# Fitting a nanobody to a putative myelin P2 protein

The site on the putative myelin P2 protein of Stichopus japonicus posed a mixed chemical problem. Strands, helices and loops presented exposed backbone groups, charges of both signs and small hydrophobic patches, and a binder had to cover that surface while replacing the hydrogen bonds it would otherwise make with water. Every complex described here was modeled, and every binding outcome was predicted from those models rather than measured.

Target sequence: MAVNQYVGSWTHEKSEGLDEFLKAMGVGSIKRKMATTVNPSFRVELDGNKIVIHQKLLMKAKRTVFEFDVERTDQNPLDGKDVQVTETMDGEHWNTKCSNGVTMARSIVDGKLIVKQTFEGVTFQRTFVKAK

Starting nanobody (VHH): QVQLVESGGGLVQAGGSLRLSCAASGFTLSNAAAHWYRQAPGKEREWVAAILIDGGFTHYADSVKGRFTISRDNAKNTVYLQMNSLKPEDTAVYYCNVNRIYRGGSYRSYWGQGTQVTVSS

Predicted structure:
């Protein structure tokens, strides 16, 4: 199962291109500076055919449950508005499409989780390492 | 080679105080965000406090506001966590994290190995 390689706990190692991505999303300079204080972590679990993600971002924790290829409603973290989200597994790549035009691509490269987020042709990347 | 080394942990009675230090080597603390995290036995690691090194902006988890203070001393290349009015619930391994910030808002995270804090009732 291709999803099995994503199971486990992941801690942030580095982020690249965040400022230009947030500019494309319309985020002001103060909030872009504050974004460098973010040190996200998450845990991926399987529950039958459902995927459970536990995300932590400073004080906030979020639990998301989804099935691949089943659209869900979620909240845009920047403005709180509803977005429709579909997760797909294309080979070993875990892709996300959002109704607001954001896409995400996850892959495992040399045991590290690479997450690319794209909006209007601007891509930023995060790298995560497997936590003990 | 970047290293972060925590110190100042120990055993303390409830109501007491401790000061943790996180000494950075291999780079100068500037254009960085520093954090303290903690992990109690059997629990997931949780965020405690953050400071933007250059601007001095600080932020705290609700569970420690008013009791803990994060600070830095740039001359000593060191980040601190002053912990007052300690409670048994504060018992954990405390970890230092530094986000070293580069051009374009790129940043890389570094972690220390932790220091044990034990608060007895």
């Amino acid at each position: 199962m291709a999803v099995n390689q994503y199971v486990g706990s992941w801690t942030h190692e580095k982020s690249e291109g965040l400022d230009e991505f947030l500019k494309a999303m319309g985020v002001g300079s103060i909030k872009r500076k504050m974004a460098t204080t973010v040190n996200p972590s998450f845990r991926v679990e399987l529950d039958g055919n459902k995927i459970v993600i536990h995300q932590k971002l400073l004080m906030k924790a979020k639990r998301t449950v989804f099935e691949f290829d089943v659209e869900r409603t979620d909240q845009n973290p920047l403005d709180g508005k509803d977005v429709q989200v579909t997760e797909t597994m294309d080979g070993e790549h875990w892709n996300t499409k959002c109704s607001n035009g954001v896409t995400m691509a996850r892959s495992i490269v040399d045991g590290k989780l690479i997450v690319k987020q794209t909006f209007e042709g601007v891509t930023f990347q995060r790298t995560f390492v497997k936590a003990k | 080679q970047v290293q972060l080394v925590e110190s100042g942990g120990g055993l303390v009675q409830a109501g007491g105080s401790l000061r943790l230090s996180c000494a950075a080597s291999g780079f100068t603390l500037s254009n960085a965000a520093a954090h303290w995290y903690r992990q109690a036995p059997g629990k997931e690691r949780e965020w405690v406090a953050a400071i933007l090194i250059d601007g001095g902006f600080t932020h705290y988890a609700d569970s420690v506001k008013g009791r803990f203070t994060i600070s830095r001393d740039n001359a000593k290349n060191t980040v601190y966590l002053q912990m007052n009015s300690l409670k048994p619930e504060d018992t954990a391994v405390y970890y230092c994290n530094v986000n070293r910030i580069y051009r374009g808002g790129s940043y890389r995270s570094y972690w220390g190995q932790g220091t044990q804090v034990t608060v007895s009732s």

Residues are numbered sequentially along each chain, not by an antibody scheme. In the starting model, the binder's CDR3 loop lay along the target's H12 to S15 strand and reached T36 to N39. The binder's framework also took part, with E44 forming salt bridges to target R43 and K56, and W47 resting against target L58 and M59. Each step was made on the running best, initially this design, and compared with it.

## 1. A33->V/D54->K/Y107->T

Binder A33 in CDR1 rested against target T37, while D54 in CDR2 had no lasting partner. Y107 in CDR3 lay against target H12, S15, T36 and V38, and hydrogen-bonded to R126 and the backbones of S15 and V38. Computed binding went down sharply, and the swaps were dropped.

Valine still met target T37 and lysine found no partner, but threonine held only S15. Binder N99, I101 and G104 also lost contacts. Removing the tyrosine was the likeliest cause, although this step did not isolate it.

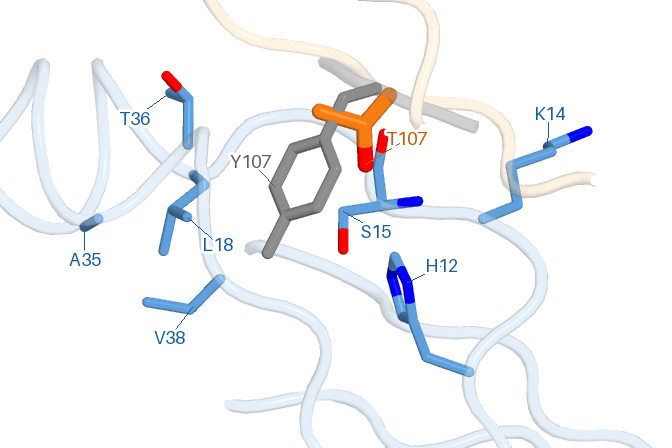
Y107->T near target H12, S15, T36 and V38, with the old side chain in gray, the new one in orange and target residues in blue. The close-ups each come from a single predicted structure, whose polar contacts are dashed; the description keeps to bonds found in a majority of the models.

## 2. S109->T

Binder S109 in CDR3 hydrogen-bonded to target H12 and N39 and lay against E13, pairing with its backbone. The swap was computed to be favorable, and T109 entered the running best.

Threonine kept those hydrogen bonds, and binder L52 gained contact with target K33. A beta-branched residue suits extended backbone, so threonine may have steadied the strand pairing while preserving the hydroxyl.

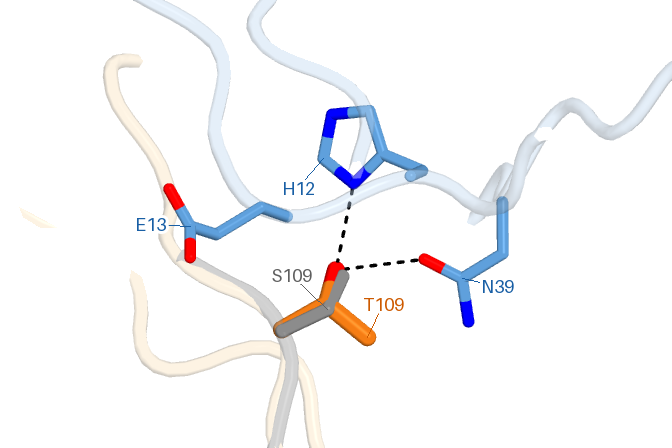
S109->T beside target H12, E13 and N39.

## 3. Y107->H

Binder Y107 now sat against target H12, S15 and T36, with hydrogen bonds to R126 and the backbones of S15, A35 and V38. Histidine was computed to be strongly unfavorable and was not kept.

The model could not place this variant reliably, leaving its contacts unknown. Histidine is aromatic and polar but shorter than tyrosine, and probably could not span the same partners.

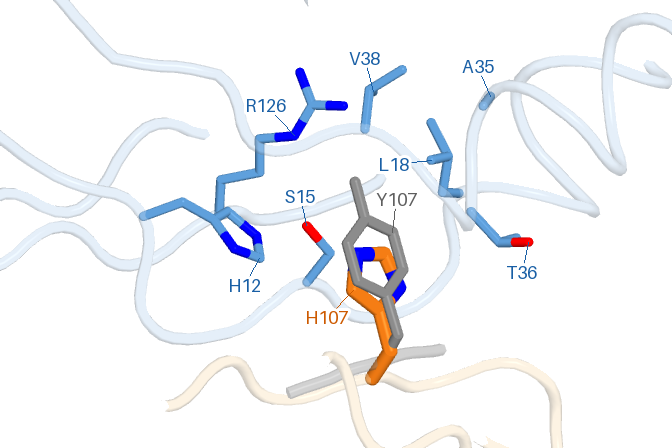
Y107->H with target H12, S15, T36, V38 and R126.

## 4. D54->Y

In the running best, binder D54 in CDR2 formed a salt bridge with target K33. Computed binding stayed about level, so aspartate remained.

Tyrosine made no persistent contact. The lost salt bridge apparently contributed little, as is common for charge pairs that compete with water.

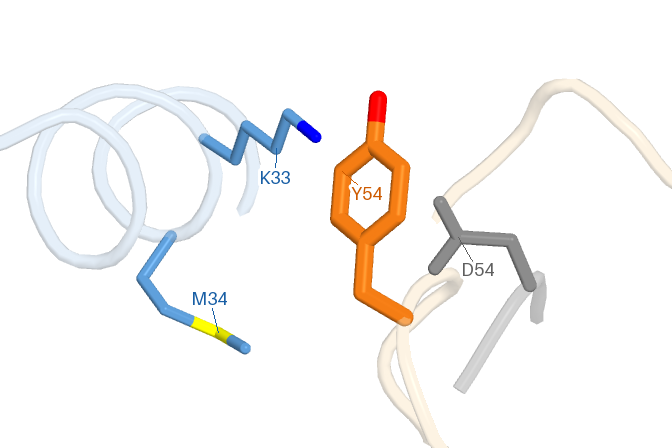
D54->Y near target K33 and M34, with the old binder laid onto the new pose.

## 5. G104->P/Y107->Q/T109->S

In the binder's CDR3, G104 paired with the backbone of target D19, Y107 bridged from target H12 and S15 to T36 and R126, and T109 bonded to target H12, E13 and N39. Computed binding went down, and the running best stood.

Proline touched target D19 without the backbone bond. Glutamine kept H12 and bonded to nearby backbone but lost R126, while serine lost the hydrogen bond to H12. Binder G105 gained backbone bonds to target G17 and L18, as binder N99 and I101 let go of target T36. The loop seemed to have settled differently, and no single swap could be blamed.

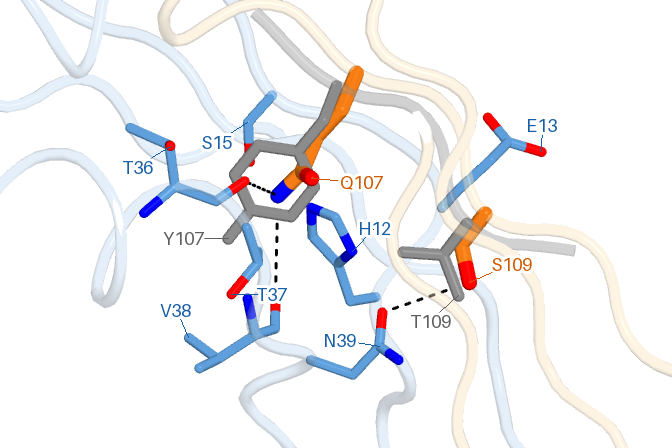
Y107->Q/T109->S among target H12, E13, S15, T36, V38 and N39.

## 6. N99->T

Binder N99 in CDR3 hydrogen-bonded to target N39 and the backbone of T36. This swap was computed to be highly unfavorable and was discarded.

No dependable arrangement of the complex emerged. Asparagine's amide can donate and accept hydrogen bonds at its tip, and the shorter, branched threonine plausibly could not reach the same groups.

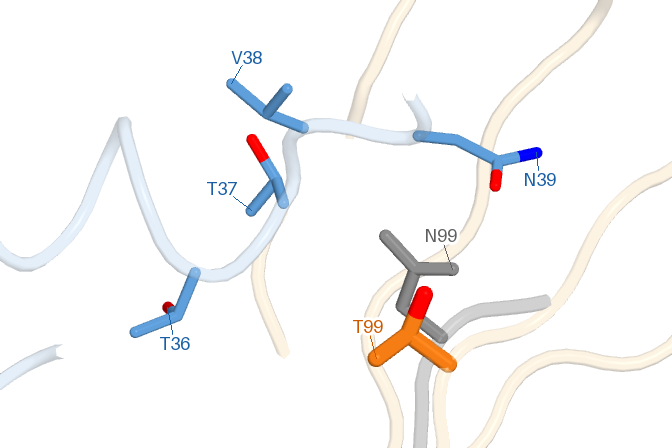
N99->T beside target T36, T37, V38 and N39.

## 7. L52->Y

Binder L52 in CDR2 leaned on target K33. With tyrosine there, computed binding was essentially unchanged, and leucine stayed.

The ring spread over target K33, M34 and T37 and added a hydrogen bond to the K33 backbone. The contacts did not explain why this broader footprint brought no gain.

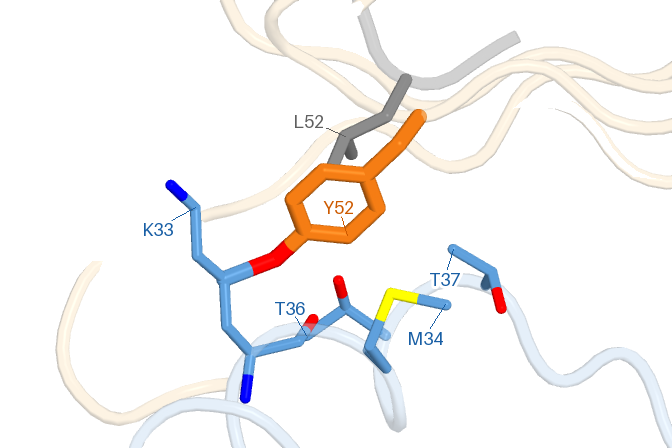
L52->Y near target K33, M34, T36 and T37.

## 8. Y107->Q

Glutamine, this time as the only swap, replaced the binder tyrosine that lay against target H12, S15 and T36 and bonded to R126. Computed binding went down steeply, so Y107 was retained.

The variant's placement was too uncertain to read contacts from. Glutamine offers hydrogen bonds but no broad, rigid ring, which suggested that polarity alone was insufficient. Why the combination in step 5 suffered less was unclear.

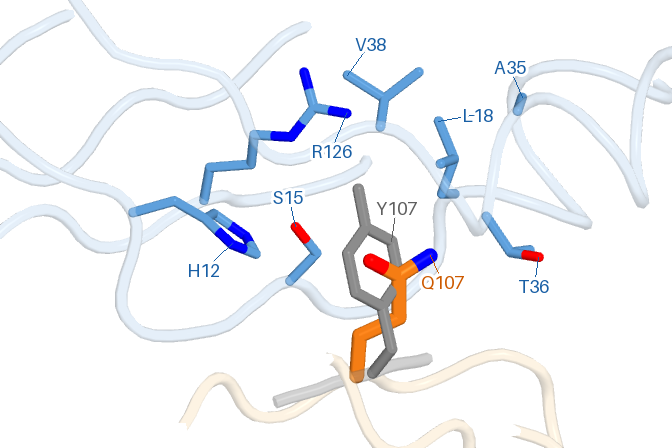
Y107->Q with target H12, S15, A35, T36, V38 and R126.

## 9. N97->G

Binder N97, at the base of CDR3, hydrogen-bonded to target N39. Removing its side chain was computed to be roughly neutral, and the running best did not change.

Glycine had no stable contact, but binder H35 picked up a hydrogen bond to target N39. That replacement may have offset the loss.

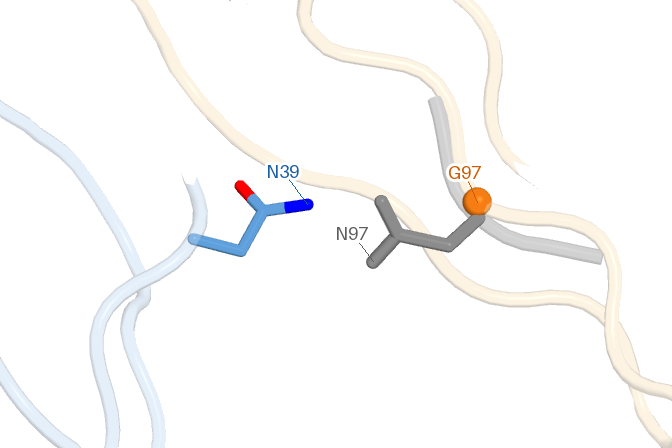
N97->G beside target N39.

## 10. Y107->I

Binder Y107 combined close contact with target H12, S15 and T36 with hydrogen bonds to R126 and nearby backbone. Isoleucine was computed to be very unfavorable and was set aside.

It kept the backbone pairing with target S15 and touched S15 and T36, but lost H12 and the bonds to A35, V38 and R126. Although binder N99 gained bonds, G104 and S106 released target D19 and G17. A branched hydrocarbon apparently could not replace tyrosine's length and hydroxyl, or support the neighboring loop as well.

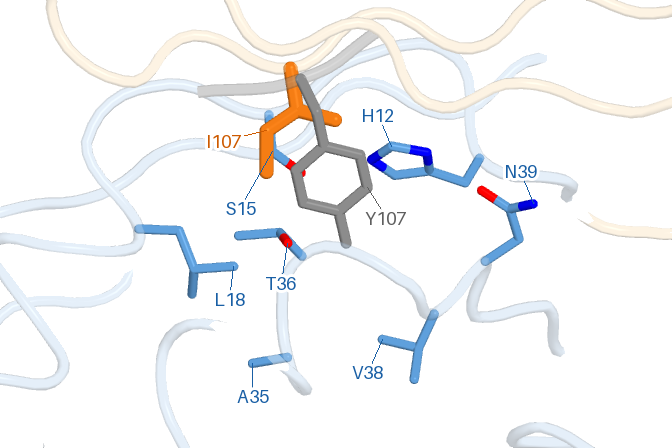
Y107->I among target H12, S15, L18, T36 and V38.

## 11. G105->Y

Binder G105 in CDR3 only grazed target L18, D19 and T36. Computed binding went up, and Y105 joined T109 in the running best.

The new ring lay against target D19, R32, K33 and T36, and binder D54 settled against K33 too. Tyrosine probably filled vacant space beside the helices, where the hydrocarbon stems of arginine and lysine can make good neighbors for an aromatic ring.

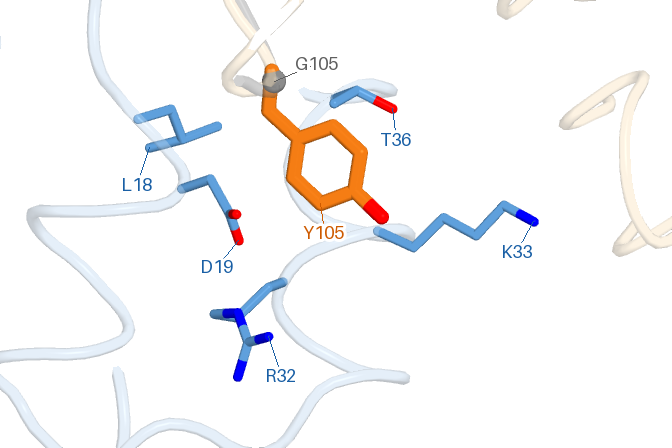
G105->Y with target L18, D19, R32, K33 and T36.

## 12. D54->S/H59->Y/R108->Y

In CDR2, binder D54 held target K33 through a salt bridge and H59 touched target M59. In CDR3, R108 lay along target K14 despite their like charges. Together the swaps were computed to be unfavorable, and none was carried forward from this step.

S54 and Y59 merely brushed target K33 and M34, respectively, while Y108 stayed against K14. Binder F57 lost contact with target M34. Looser CDR2 contacts or the missing arginine could each have contributed.

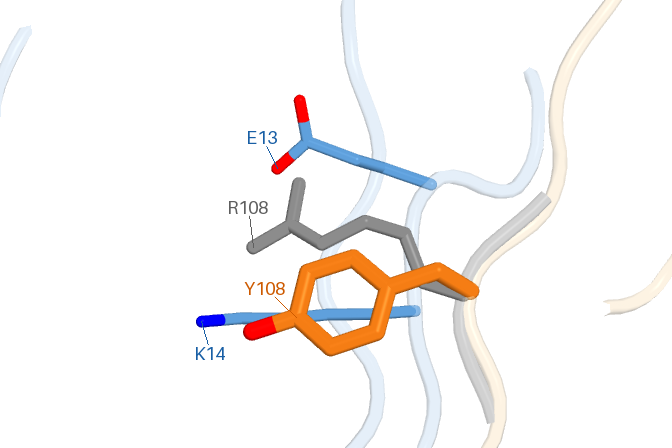
R108->Y beside target E13 and K14.

## 13. H59->Y

Binder H59, which touched target M59, was now swapped alone. Computed binding hardly moved, leaving the running best as it was.

Tyrosine met target M34 instead, while binder F57 lost that residue, seemingly an even trade. This pointed to the swaps at 54 or 108, or the combination, as the source of the decline in step 12.

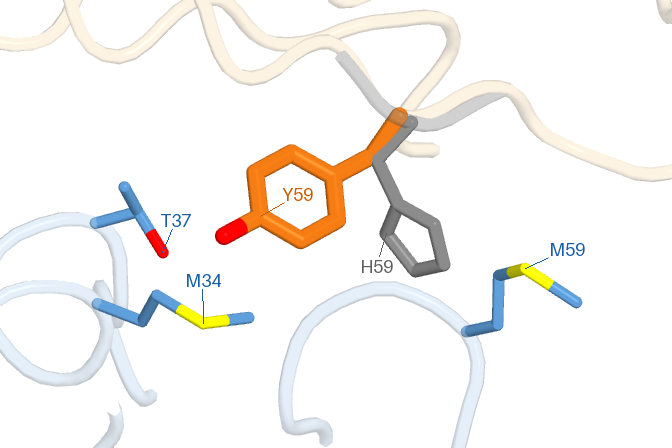
H59->Y near target M34, T37 and M59.

## 14. N99->I/Y105->L/Y107->H

Binder N99 bonded to target T36 and N39, Y105 covered target D19, R32, K33 and T36, and Y107 reached target H12, S15, L18, T36, V38 and R126. Computed binding went far down, and the set was rejected.

Isoleucine traded hydrogen bonds for nonpolar contact with target T37 and V38, and leucine lost K33. Histidine bonded to S15 and N39 but no longer reached H12, V38 or R126. Binder H35, L52 and D54 lost contacts as well. The result agreed with steps 3 and 6, but leucine's own effect could not be separated.

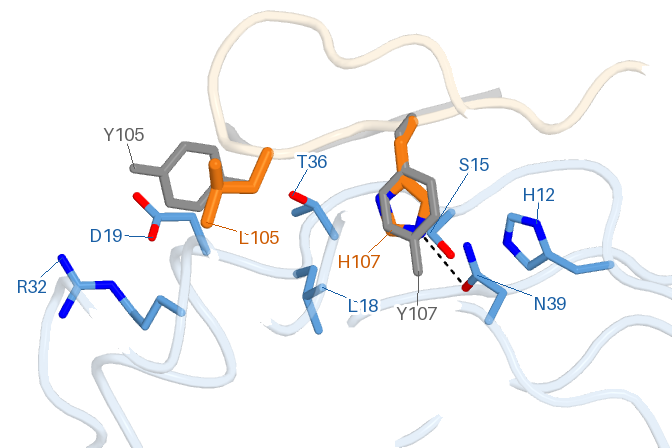
Y105->L/Y107->H among target H12, S15, D19, R32, T36 and N39.

## 15. R108->A

Binder R108 lay against target K14, holding positive charges close together. Trimming it to alanine was computed to be strongly unfavorable, so arginine stayed.

The modeled complex was too uncertain to interpret. Any relief of repulsion was presumably outweighed by losing a long side chain across the strand, one that had also formed a salt bridge with target E13 in the starting model.

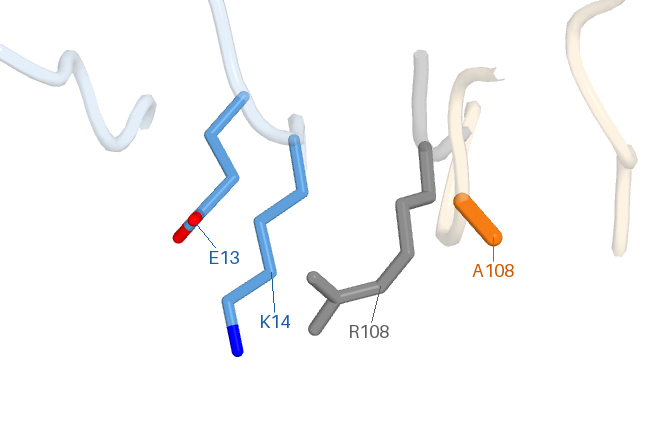
R108->A next to target E13 and K14.

## 16. G104->P

Binder G104 shared a backbone hydrogen bond with target D19. With proline as the sole swap, computed binding went down by a wide margin, and glycine was kept.

Proline made no lasting contact, and binder L52 lost target K33. Proline has no backbone NH and restricts the chain's shape, either of which could have broken the pairing with D19.

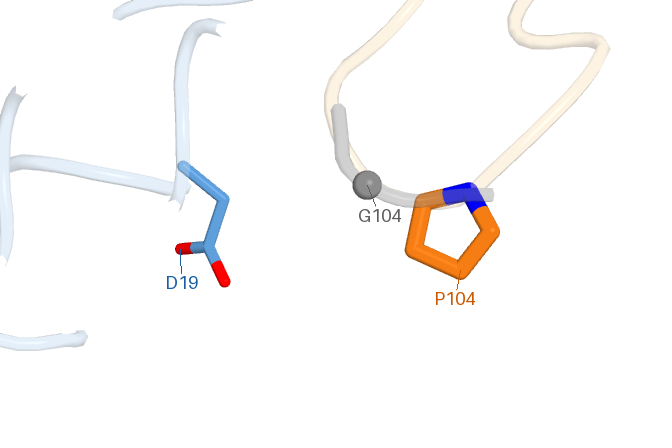
G104->P beside target D19.

## 17. H59->Y/R103->K/G104->N

Binder H59 touched target M59, R103 in CDR3 had no regular partner, and G104 paired with the backbone of target D19. The combination was computed to be favorable and became the running best.

Y59 rested on target M34, and K103 remained free. N104 kept the D19 pairing, added hydrogen bonds to the backbones of target L18 and E20, and lay against G17 and E20. With H59->Y neutral alone, asparagine was a plausible contributor, but no variant isolated it, so the gain belonged to the set.

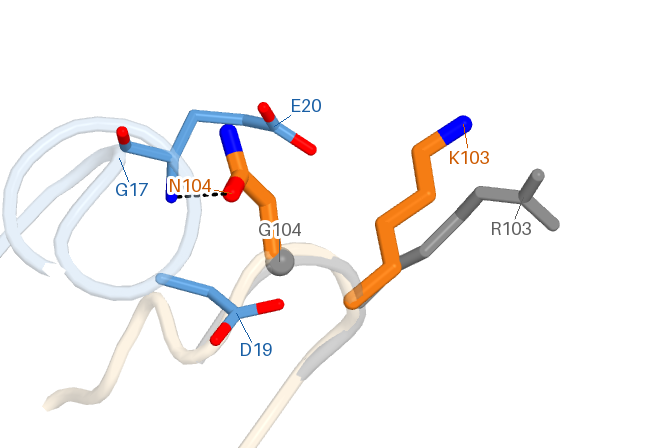
R103->K/G104->N near target G17, D19 and E20.

## The overall best design

The overall best carried H59->Y/R103->K/G104->N/G105->Y/S109->T. Its computed binding was far above that of the start, and its interface was predicted with confidence.

Final sequence: QVQLVESGGGLVQAGGSLRLSCAASGFTLSNAAAHWYRQAPGKEREWVAAILIDGGFTYYADSVKGRFTISRDNAKNTVYLQMNSLKPEDTAVYYCNVNRIYKNYSYRTYWGQGTQVTVSS

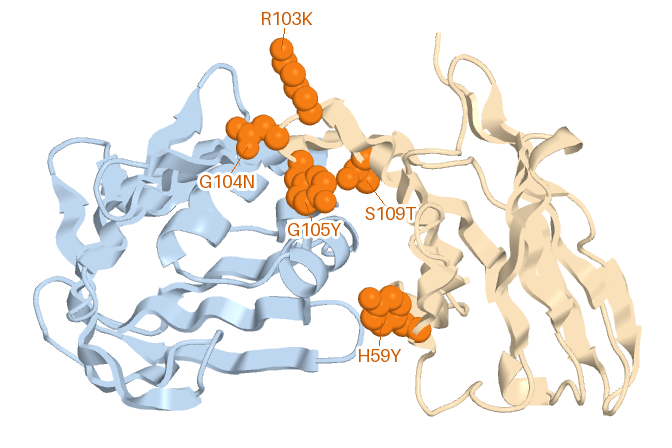
The whole final complex, with the target in pale blue, the binder in pale orange and side chains that differ from the start as orange spheres.

## What this target wants from a binder

The predictions favored a CDR3 that paired with exposed target backbone from E13 to E20 while its side chains reached toward R32 to N39. Binder position 107 called for tyrosine, with both ring and hydroxyl, 99 for asparagine's amide, and 108 for a long side chain, with arginine the best tried. Threonine at 109 and tyrosine at 105 each raised computed binding. Position 104 suited residues able to keep the backbone bond to target D19, namely glycine or, in the best combination, asparagine.

Around that core, binder A33 and H35 met target T37, E44 faced the basic R43 and K56, and W47 covered L58 and M59, though none was varied alone. Binder positions 52, 54, 59 and 97 tolerated the single swaps tried, without predicted gain.

The predictions argued against histidine, glutamine or isoleucine at 107, threonine at 99, proline at 104 and alanine at 108. They favored adding contact beside the target's helices while leaving CDR3's backbone pairing and polar anchors intact.